The target is an ANTAR domain-containing protein from Streptomyces.

Target sequence: MGERDDDGREAALQEEIEQLKAALESRAVIDQAIGVVVAHGRLPSRQAREVLIEVSQHTNTKLREVATHLVQWPMCAWLPPEIRTALDAALQRRTSRDRTEEPPPASSS

Starting minibinder sequence: PTRPERAIMKFAKKEPKKMAKIIKKGGTNVDAMTIRDLVSMILDVVKEVDEDFDNVKNNEEFDAVEDGYEVIELFLEEILRRLAAQ

This is the structural model for those sequences.
Amino acid sequence: MGERDDDGREAALQEEIEQLKAALESRAVIDQAIGVVVAHGRLPSRQAREVLIEVSQHTNTKLREVATHLVQWPMCAWLPPEIRTALDAALQRRTSRDRTEEPPPASSS
Amino acid sequence: PTRPERAIMKFAKKEPKKMAKIIKKGGTNVDAMTIRDLVSMILDVVKEVDEDFDNVKNNEEFDAVEDGYEVIELFLEEILRRLAAQ
């Protein structure tokens, strides 16, 4: 007849498990989004990571949310316009910077 | 030091204030930590990295968050290793 107090302890444990799962899921989504930016922008991973961070900052959007949109983008062919604009600008800065800030293109000349 | 010990030391170098809060629970000697200590450490790190990830502003902060995830993963592996040995 008496109820156990385990319901309160079980609920607290469930909350901690969900927080851990969410944290691990966020890492996976962000890693996947970096891969999307690598493929789209033809950048090394560390630069693609910088692009992701810049998009988050310029759109005032949480990094996790930007990453979620980027992961879905290849499948649904859509990005929020503000995110797409920031992405294109960040990529353009990297591509132009790499060509001008790399060693002179002596091998082509 | 073992892989989990190296991970927590690496994280501690980048996040000394957060590590000060975590170290109050028994330092960084993983062999001396109980399974309860390992779980408590994981939960503390999870809180820190989950919050920090949303607010990352540069590569250095991103690297620190990644170090925290490494701590989580290696401490979970250590717990599983101990449970399998029982």

Every structure and binding outcome here comes from computation, and none from measurement.

The first mutant changes binder glutamate 73 to tryptophan. Glu73 sits on helix 4 and forms a salt bridge with target Arg27. The tryptophan variant probably binds less strongly than the starting design. It has no reliably modelled position on the target, so its contacts cannot be read. Trading a charge partner of Arg27 for a bulky neutral ring is a plausible cause. The starting design remains the current lead.

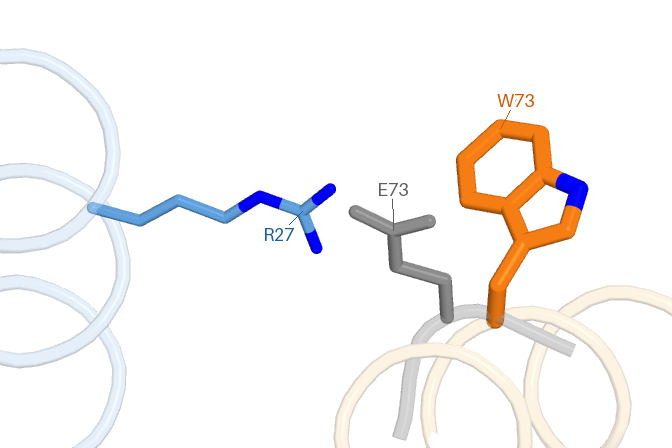
Binder glutamate 73 to tryptophan beside target Arg27, with the old side chain in gray, the new one in orange and the target residue in blue. In every panel, a dashed line is a polar contact in that particular model; the text goes by what most predictions agree on, which may be fewer bonds.

Next is binder glutamate 66 to phenylalanine, also on helix 4. Glu66 pairs with target Arg27 but lies close to the like charge of target Asp31. Predicted affinity improves greatly with this change. Phe66 rests against target Arg27, Ile30 and Ile34, which suggests that it both relieves repulsion and covers a hydrophobic patch. Binder Ile35 and Val39 now reach target Leu13, while binder Tyr69 lets go of target Ala23. This mutant becomes the current lead.

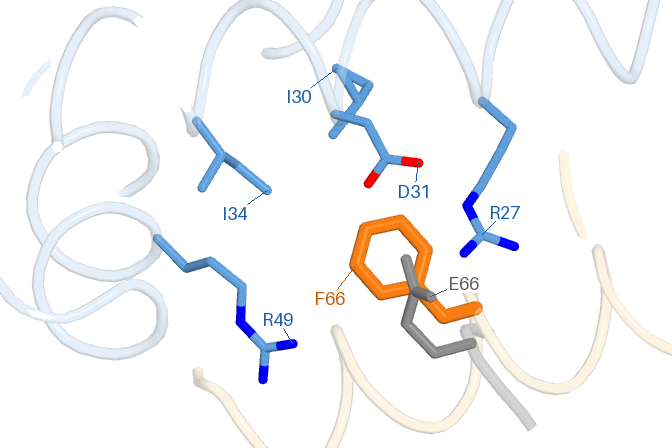
Binder glutamate 66 to phenylalanine, with target Arg27, Ile30, Asp31, Ile34 and Arg49.

Two binder changes come together: aspartate 54 to asparagine on helix 3 and leucine 76 to tryptophan on helix 4. Asp54 forms a salt bridge with target Arg64, and Leu76 lies against target Leu20 and Lys21. Modelled binding deteriorates versus the current lead. Asn54 only grazes target Lys62, Trp76 keeps Leu20 but not Lys21, and binder Ile35 and Val39 lose their packing. Either the missing charge or the added bulk could be responsible, and neither change is kept.

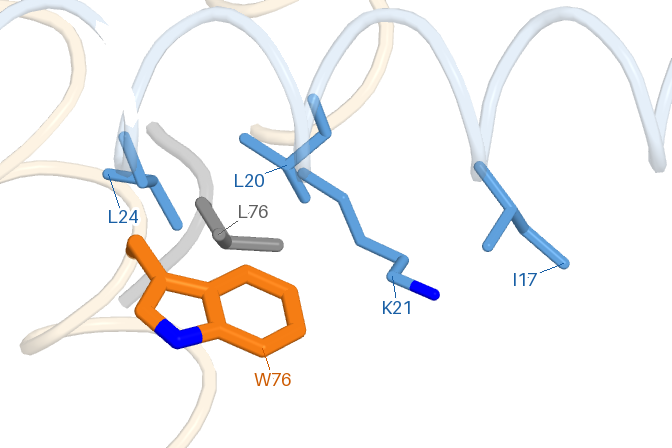
Binder leucine 76 to tryptophan, with target Ile17, Leu20, Lys21 and Leu24.

The next mutant takes binder tyrosine 69 to methionine. Tyr69, on helix 4, leans on target Arg27. For this binder, the change is expected to hinder binding severely. No dependable bound arrangement emerges. A flat aromatic ring may support the arginine side chain in a way that flexible methionine cannot, though there are no contacts to confirm this. Tyr69 stays.

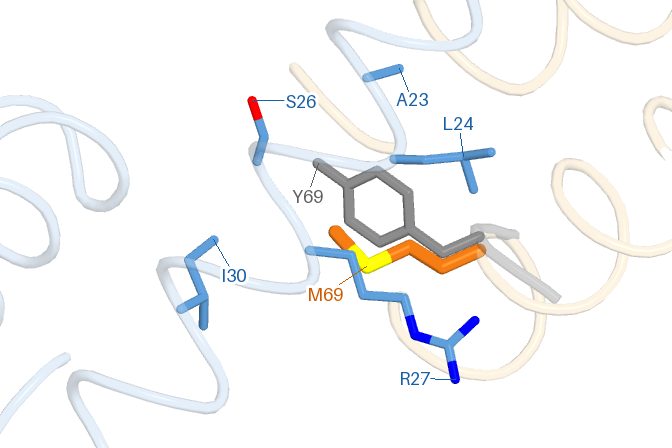
Binder tyrosine 69 to methionine, with target Ala23, Leu24, Ser26, Arg27 and Ile30.

Binder aspartate 54 to glutamine is combined with glutamate 73 to methionine. In the current lead, Asp54 pairs with target Arg64 and Glu73 touches target Leu24. Applied to this binder, the pair is predicted to be highly detrimental to binding. The placement on the target is too uncertain to interpret. Both changes remove negative charge facing an arginine-rich surface, which may explain the loss, but their shares cannot be separated. Both are dropped.

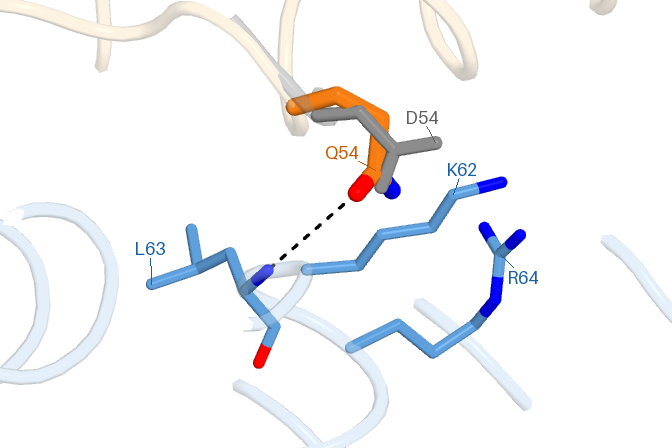
Binder aspartate 54 to glutamine, with target Lys62, Leu63 and Arg64.

Next come binder isoleucine 42 to alanine on helix 3 and glutamate 70 to aspartate on helix 4. Ile42 touches target Leu20, while Glu70 has no lasting partner. This variant probably binds much more strongly. Ala42 still meets Leu20, and Asp70 forms a salt bridge with target Arg27. Binder Ile72 also reaches Leu20, and binder Tyr69 regains target Ala23. The shorter side chains may let the helices settle closer and position the acid better, though neither change can be credited alone. Both enter the current lead.

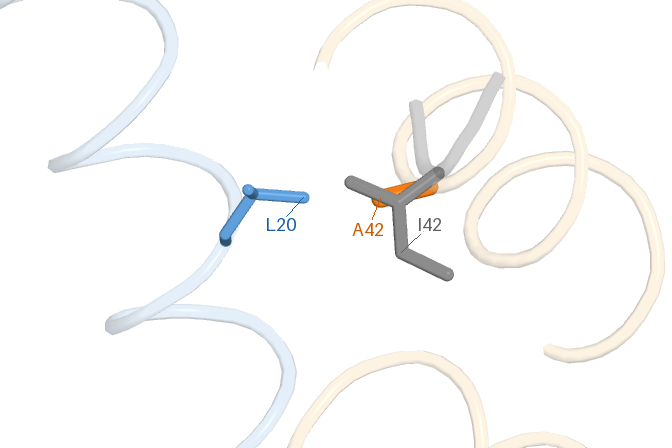
Binder isoleucine 42 to alanine, with target Leu20.

On binder helix 4, phenylalanine 62 to tyrosine accompanies leucine 83 to glycine. Phe62 nestles among target Ile30, Ile34, Arg49 and Ile53, and Leu83 touches target Leu13. The pair weakens computed affinity. Tyr62 loses Ile34, and Gly83 makes no consistent contact. A hydroxyl may be unwelcome in this largely hydrophobic site, while glycine removes packing and tends to destabilize helices. Either could account for the result, and the current lead stands.

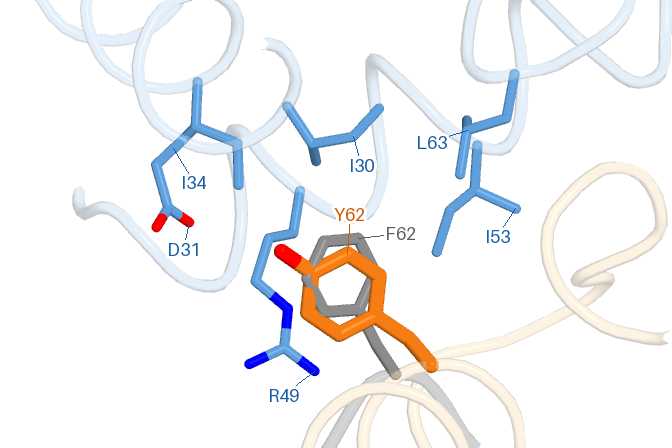
Binder phenylalanine 62 to tyrosine, with target Ile30, Asp31, Ile34, Arg49, Ile53 and Leu63.

The following mutant changes binder aspartate 63 to glutamine. From helix 4, Asp63 forms salt bridges with target Arg46 and Arg49. Predicted binding falls below that of the current lead. Gln63 offers only a hydrogen bond to Arg49. A neutral amide is likely a poor substitute for a carboxylate between these positive charges, so Asp63 is retained.

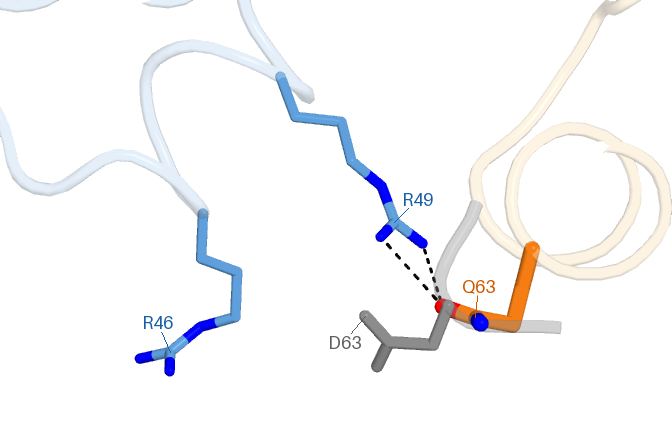
Binder aspartate 63 to glutamine, with target Arg46 and Arg49.

Binder asparagine 58 to methionine, in a loop, comes with asparagine 59 to arginine on helix 4. Asn58 only brushes target Ile53, whereas Asn59 hydrogen bonds with target Arg49, Glu50 and the backbone of Arg46. For this binder, the combination hinders modelled binding. Met58 remains marginal. Arg59 gains a salt bridge with Glu50 but gives up the hydrogen bond network, and binder Asp63 loses Arg46. A long positive side chain may fit poorly beside the target's arginines, although its effect is not isolated. Neither change is carried forward.

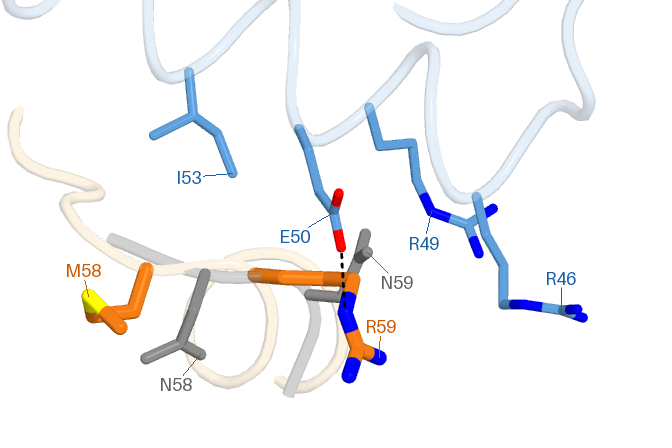
Binder asparagine 59 to arginine and asparagine 58 to methionine, with target Arg46, Arg49, Glu50 and Ile53.

On binder helix 3, glutamate 48 to isoleucine is paired with phenylalanine 53 to leucine. Glu48 has no regular target contact, and Phe53 touches target Ile30. Applied to this binder, the pair is predicted to be beneficial for binding. Leu53 reaches target Leu63 and Arg64 as well as Ile30, while Ile48 stays uninvolved. Salt bridges return between binder Asp54 and target Lys62, and between binder Glu73 and target Arg27. The contacts suggest that leucine fits better, but an indirect effect of Ile48 cannot be excluded. The current lead takes both changes.

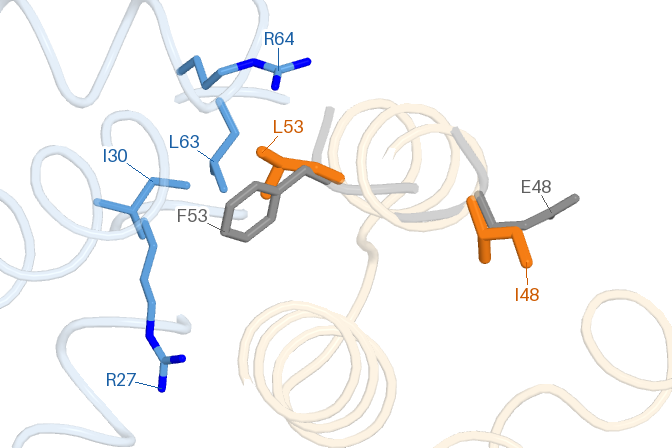
Binder phenylalanine 53 to leucine and glutamate 48 to isoleucine, with target Arg27, Ile30, Leu63 and Arg64.

Next is binder threonine 28 to isoleucine. Thr28 lies in a loop with no persistent target contact. The isoleucine variant probably binds about as strongly as the current lead. Ile28 is also out of the target's reach, which likely explains the indifference. The change is not adopted.

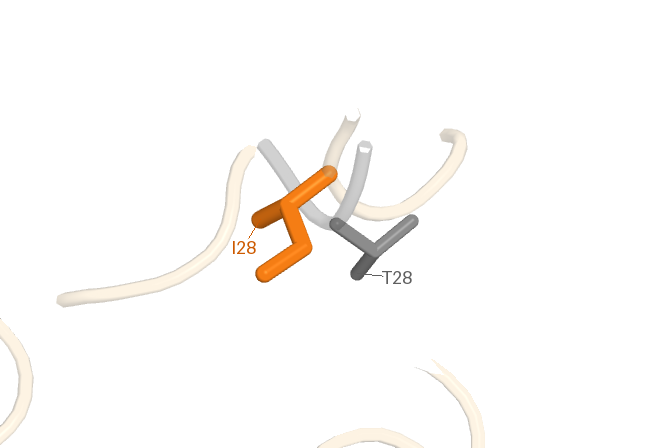
Binder threonine 28 to isoleucine, with no target residue near enough to draw.

Binder leucine 53 to glutamate is tried with lysine 57 to tyrosine. Leu53 sits against target Ile30, Leu63 and Arg64, while Lys57, in a loop, skims target Ile53 and Gln57. Together they lower expected affinity. Tyr57 settles on Gln57, but Glu53 makes only glancing contacts. Binder Asp54 loses its salt bridge to target Arg64, as does binder Asp63 to target Arg46. A charge on a hydrophobic patch is the likelier cause, though the tyrosine may contribute. Both are set aside.

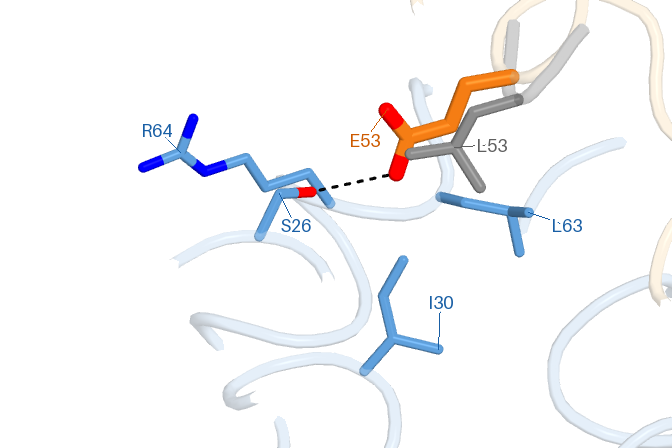
Binder leucine 53 to glutamate, with target Ser26, Ile30, Leu63 and Arg64.

The next mutant changes binder leucine 76 to glutamine. Leu76 contacts target Leu20 and Lys21. Computed binding holds roughly steady versus the current lead. Gln76 shifts to target Leu24, and binder Ile72 loses Leu20. The position seems to tolerate a polar side chain of moderate size, perhaps because the new contact offsets the lost ones. Leu76 is kept.

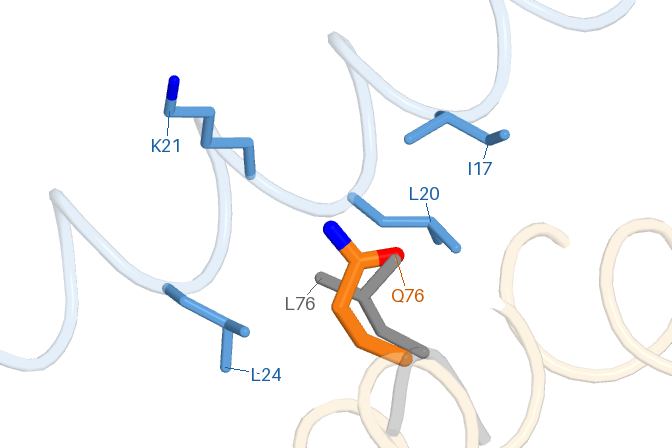
Binder leucine 76 to glutamine, with target Ile17, Leu20, Lys21 and Leu24.

Binder aspartate 50 to glutamine follows. Asp50, on helix 3, forms a salt bridge with target Arg64. For this binder, the change is predicted to be about neutral. Gln50 finds no stable partner, and binder Asp54 also loses its bridge to Arg64. Pairing with this arginine therefore appears to contribute little here, possibly because water competes for it. The current lead is unchanged.

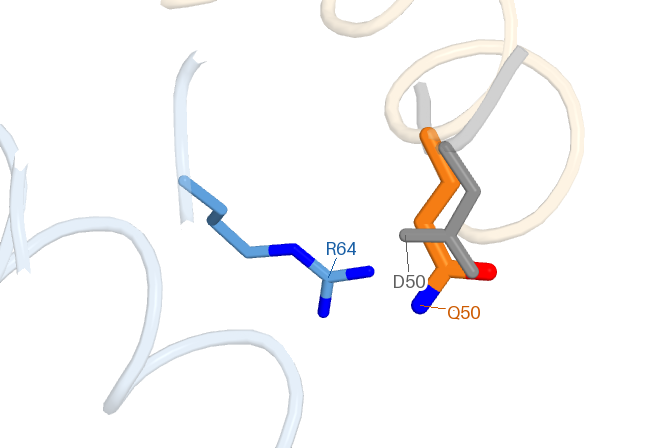
Binder aspartate 50 to glutamine, with target Arg64.

Binder valine 56 to tryptophan is combined with phenylalanine 66 to glutamate. Val56, in a loop, touches target Ile53, and Phe66 now lies against target Arg27, Ile30 and Asp31. Applied to this binder, the pair is predicted to be detrimental. Trp56 keeps Ile53 and adds target Leu63, which binder Leu53 loses. Glu66 bonds with Arg27 but leaves Ile30 and again approaches the negative Asp31. This agrees with the earlier single change at position 66, although crowding by tryptophan may also matter. Neither is kept.

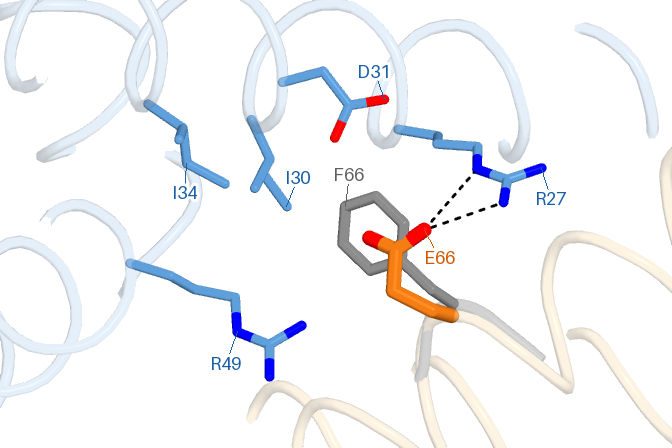
Binder phenylalanine 66 to glutamate, with target Arg27, Ile30, Asp31, Ile34 and Arg49.

Another mutant changes binder aspartate 50 to glutamate, lengthening the acid that pairs with target Arg64. The glutamate variant probably binds about as strongly. Glu50 preserves the salt bridge and lies along Arg64, while binder Ile72 loses target Leu20. Together with the glutamine result, this suggests that neither length nor charge matters much here. Asp50 stays.

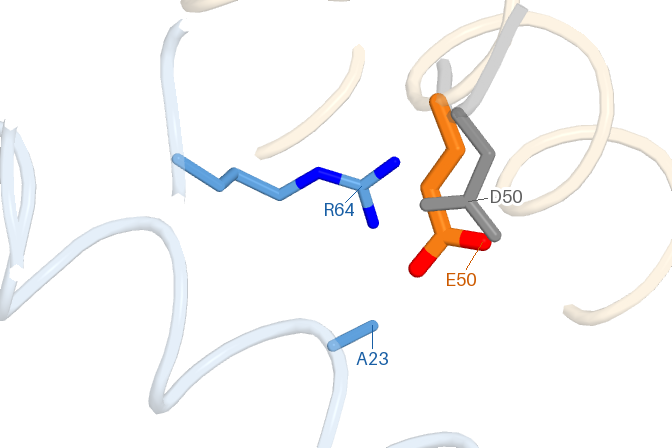
Binder aspartate 50 to glutamate, with target Ala23 and Arg64.

The best design overall carries isoleucine 42 to alanine, glutamate 48 to isoleucine, phenylalanine 53 to leucine, glutamate 66 to phenylalanine and glutamate 70 to aspartate. Its interface is modelled with confidence, and it is predicted to bind far better than the start.

Final sequence: PTRPERAIMKFAKKEPKKMAKIIKKGGTNVDAMTIRDLVSMALDVVKIVDEDLDNVKNNEEFDAVFDGYDVIELFLEEILRRLAAQ

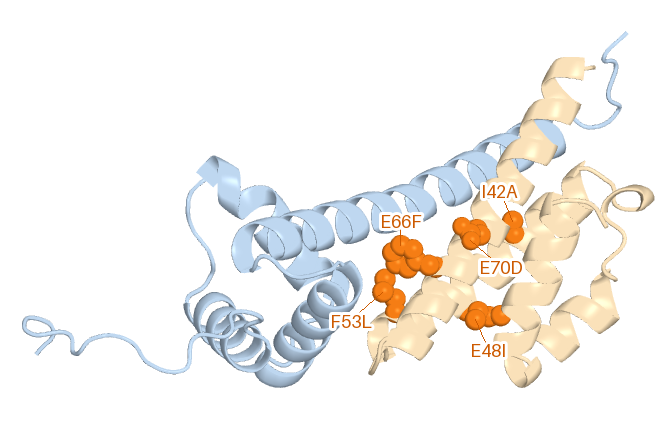
The whole final complex, with the target in pale blue, the binder in pale orange and the side chains that differ from the start as orange spheres.

The predictions favor a binder whose helices 3 and 4 present hydrophobic side chains around target Ile30. The clearest preference is for phenylalanine over glutamate at binder position 66. Binder Leu53 and Phe62 extend that cover toward target Ile34, Ile53 and Leu63, and the small binder Ala42 sits against target Leu20, though the evidence for these three comes from paired changes.

Around this core, the predictions favor partners for the target's arginines. Binder Asp63 and Asn59 supply an acid and a short amide for target Arg46 and Arg49. The binder's aromatic Tyr69 and acidic Asp70 and Glu73 surround target Arg27. An acid at binder position 54, near target Lys62, may also help, but it is never changed alone.

They argue against an acid beside target Asp31, glutamine at binder position 63, methionine at 69 and tryptophan at 73. Less certainly, they disfavor glutamate at binder position 53, arginine at 59, tyrosine at 62, tryptophan at 76 and glycine at 83. The changes tried at binder positions 28 and 50, and glutamine at 76, make little predicted difference.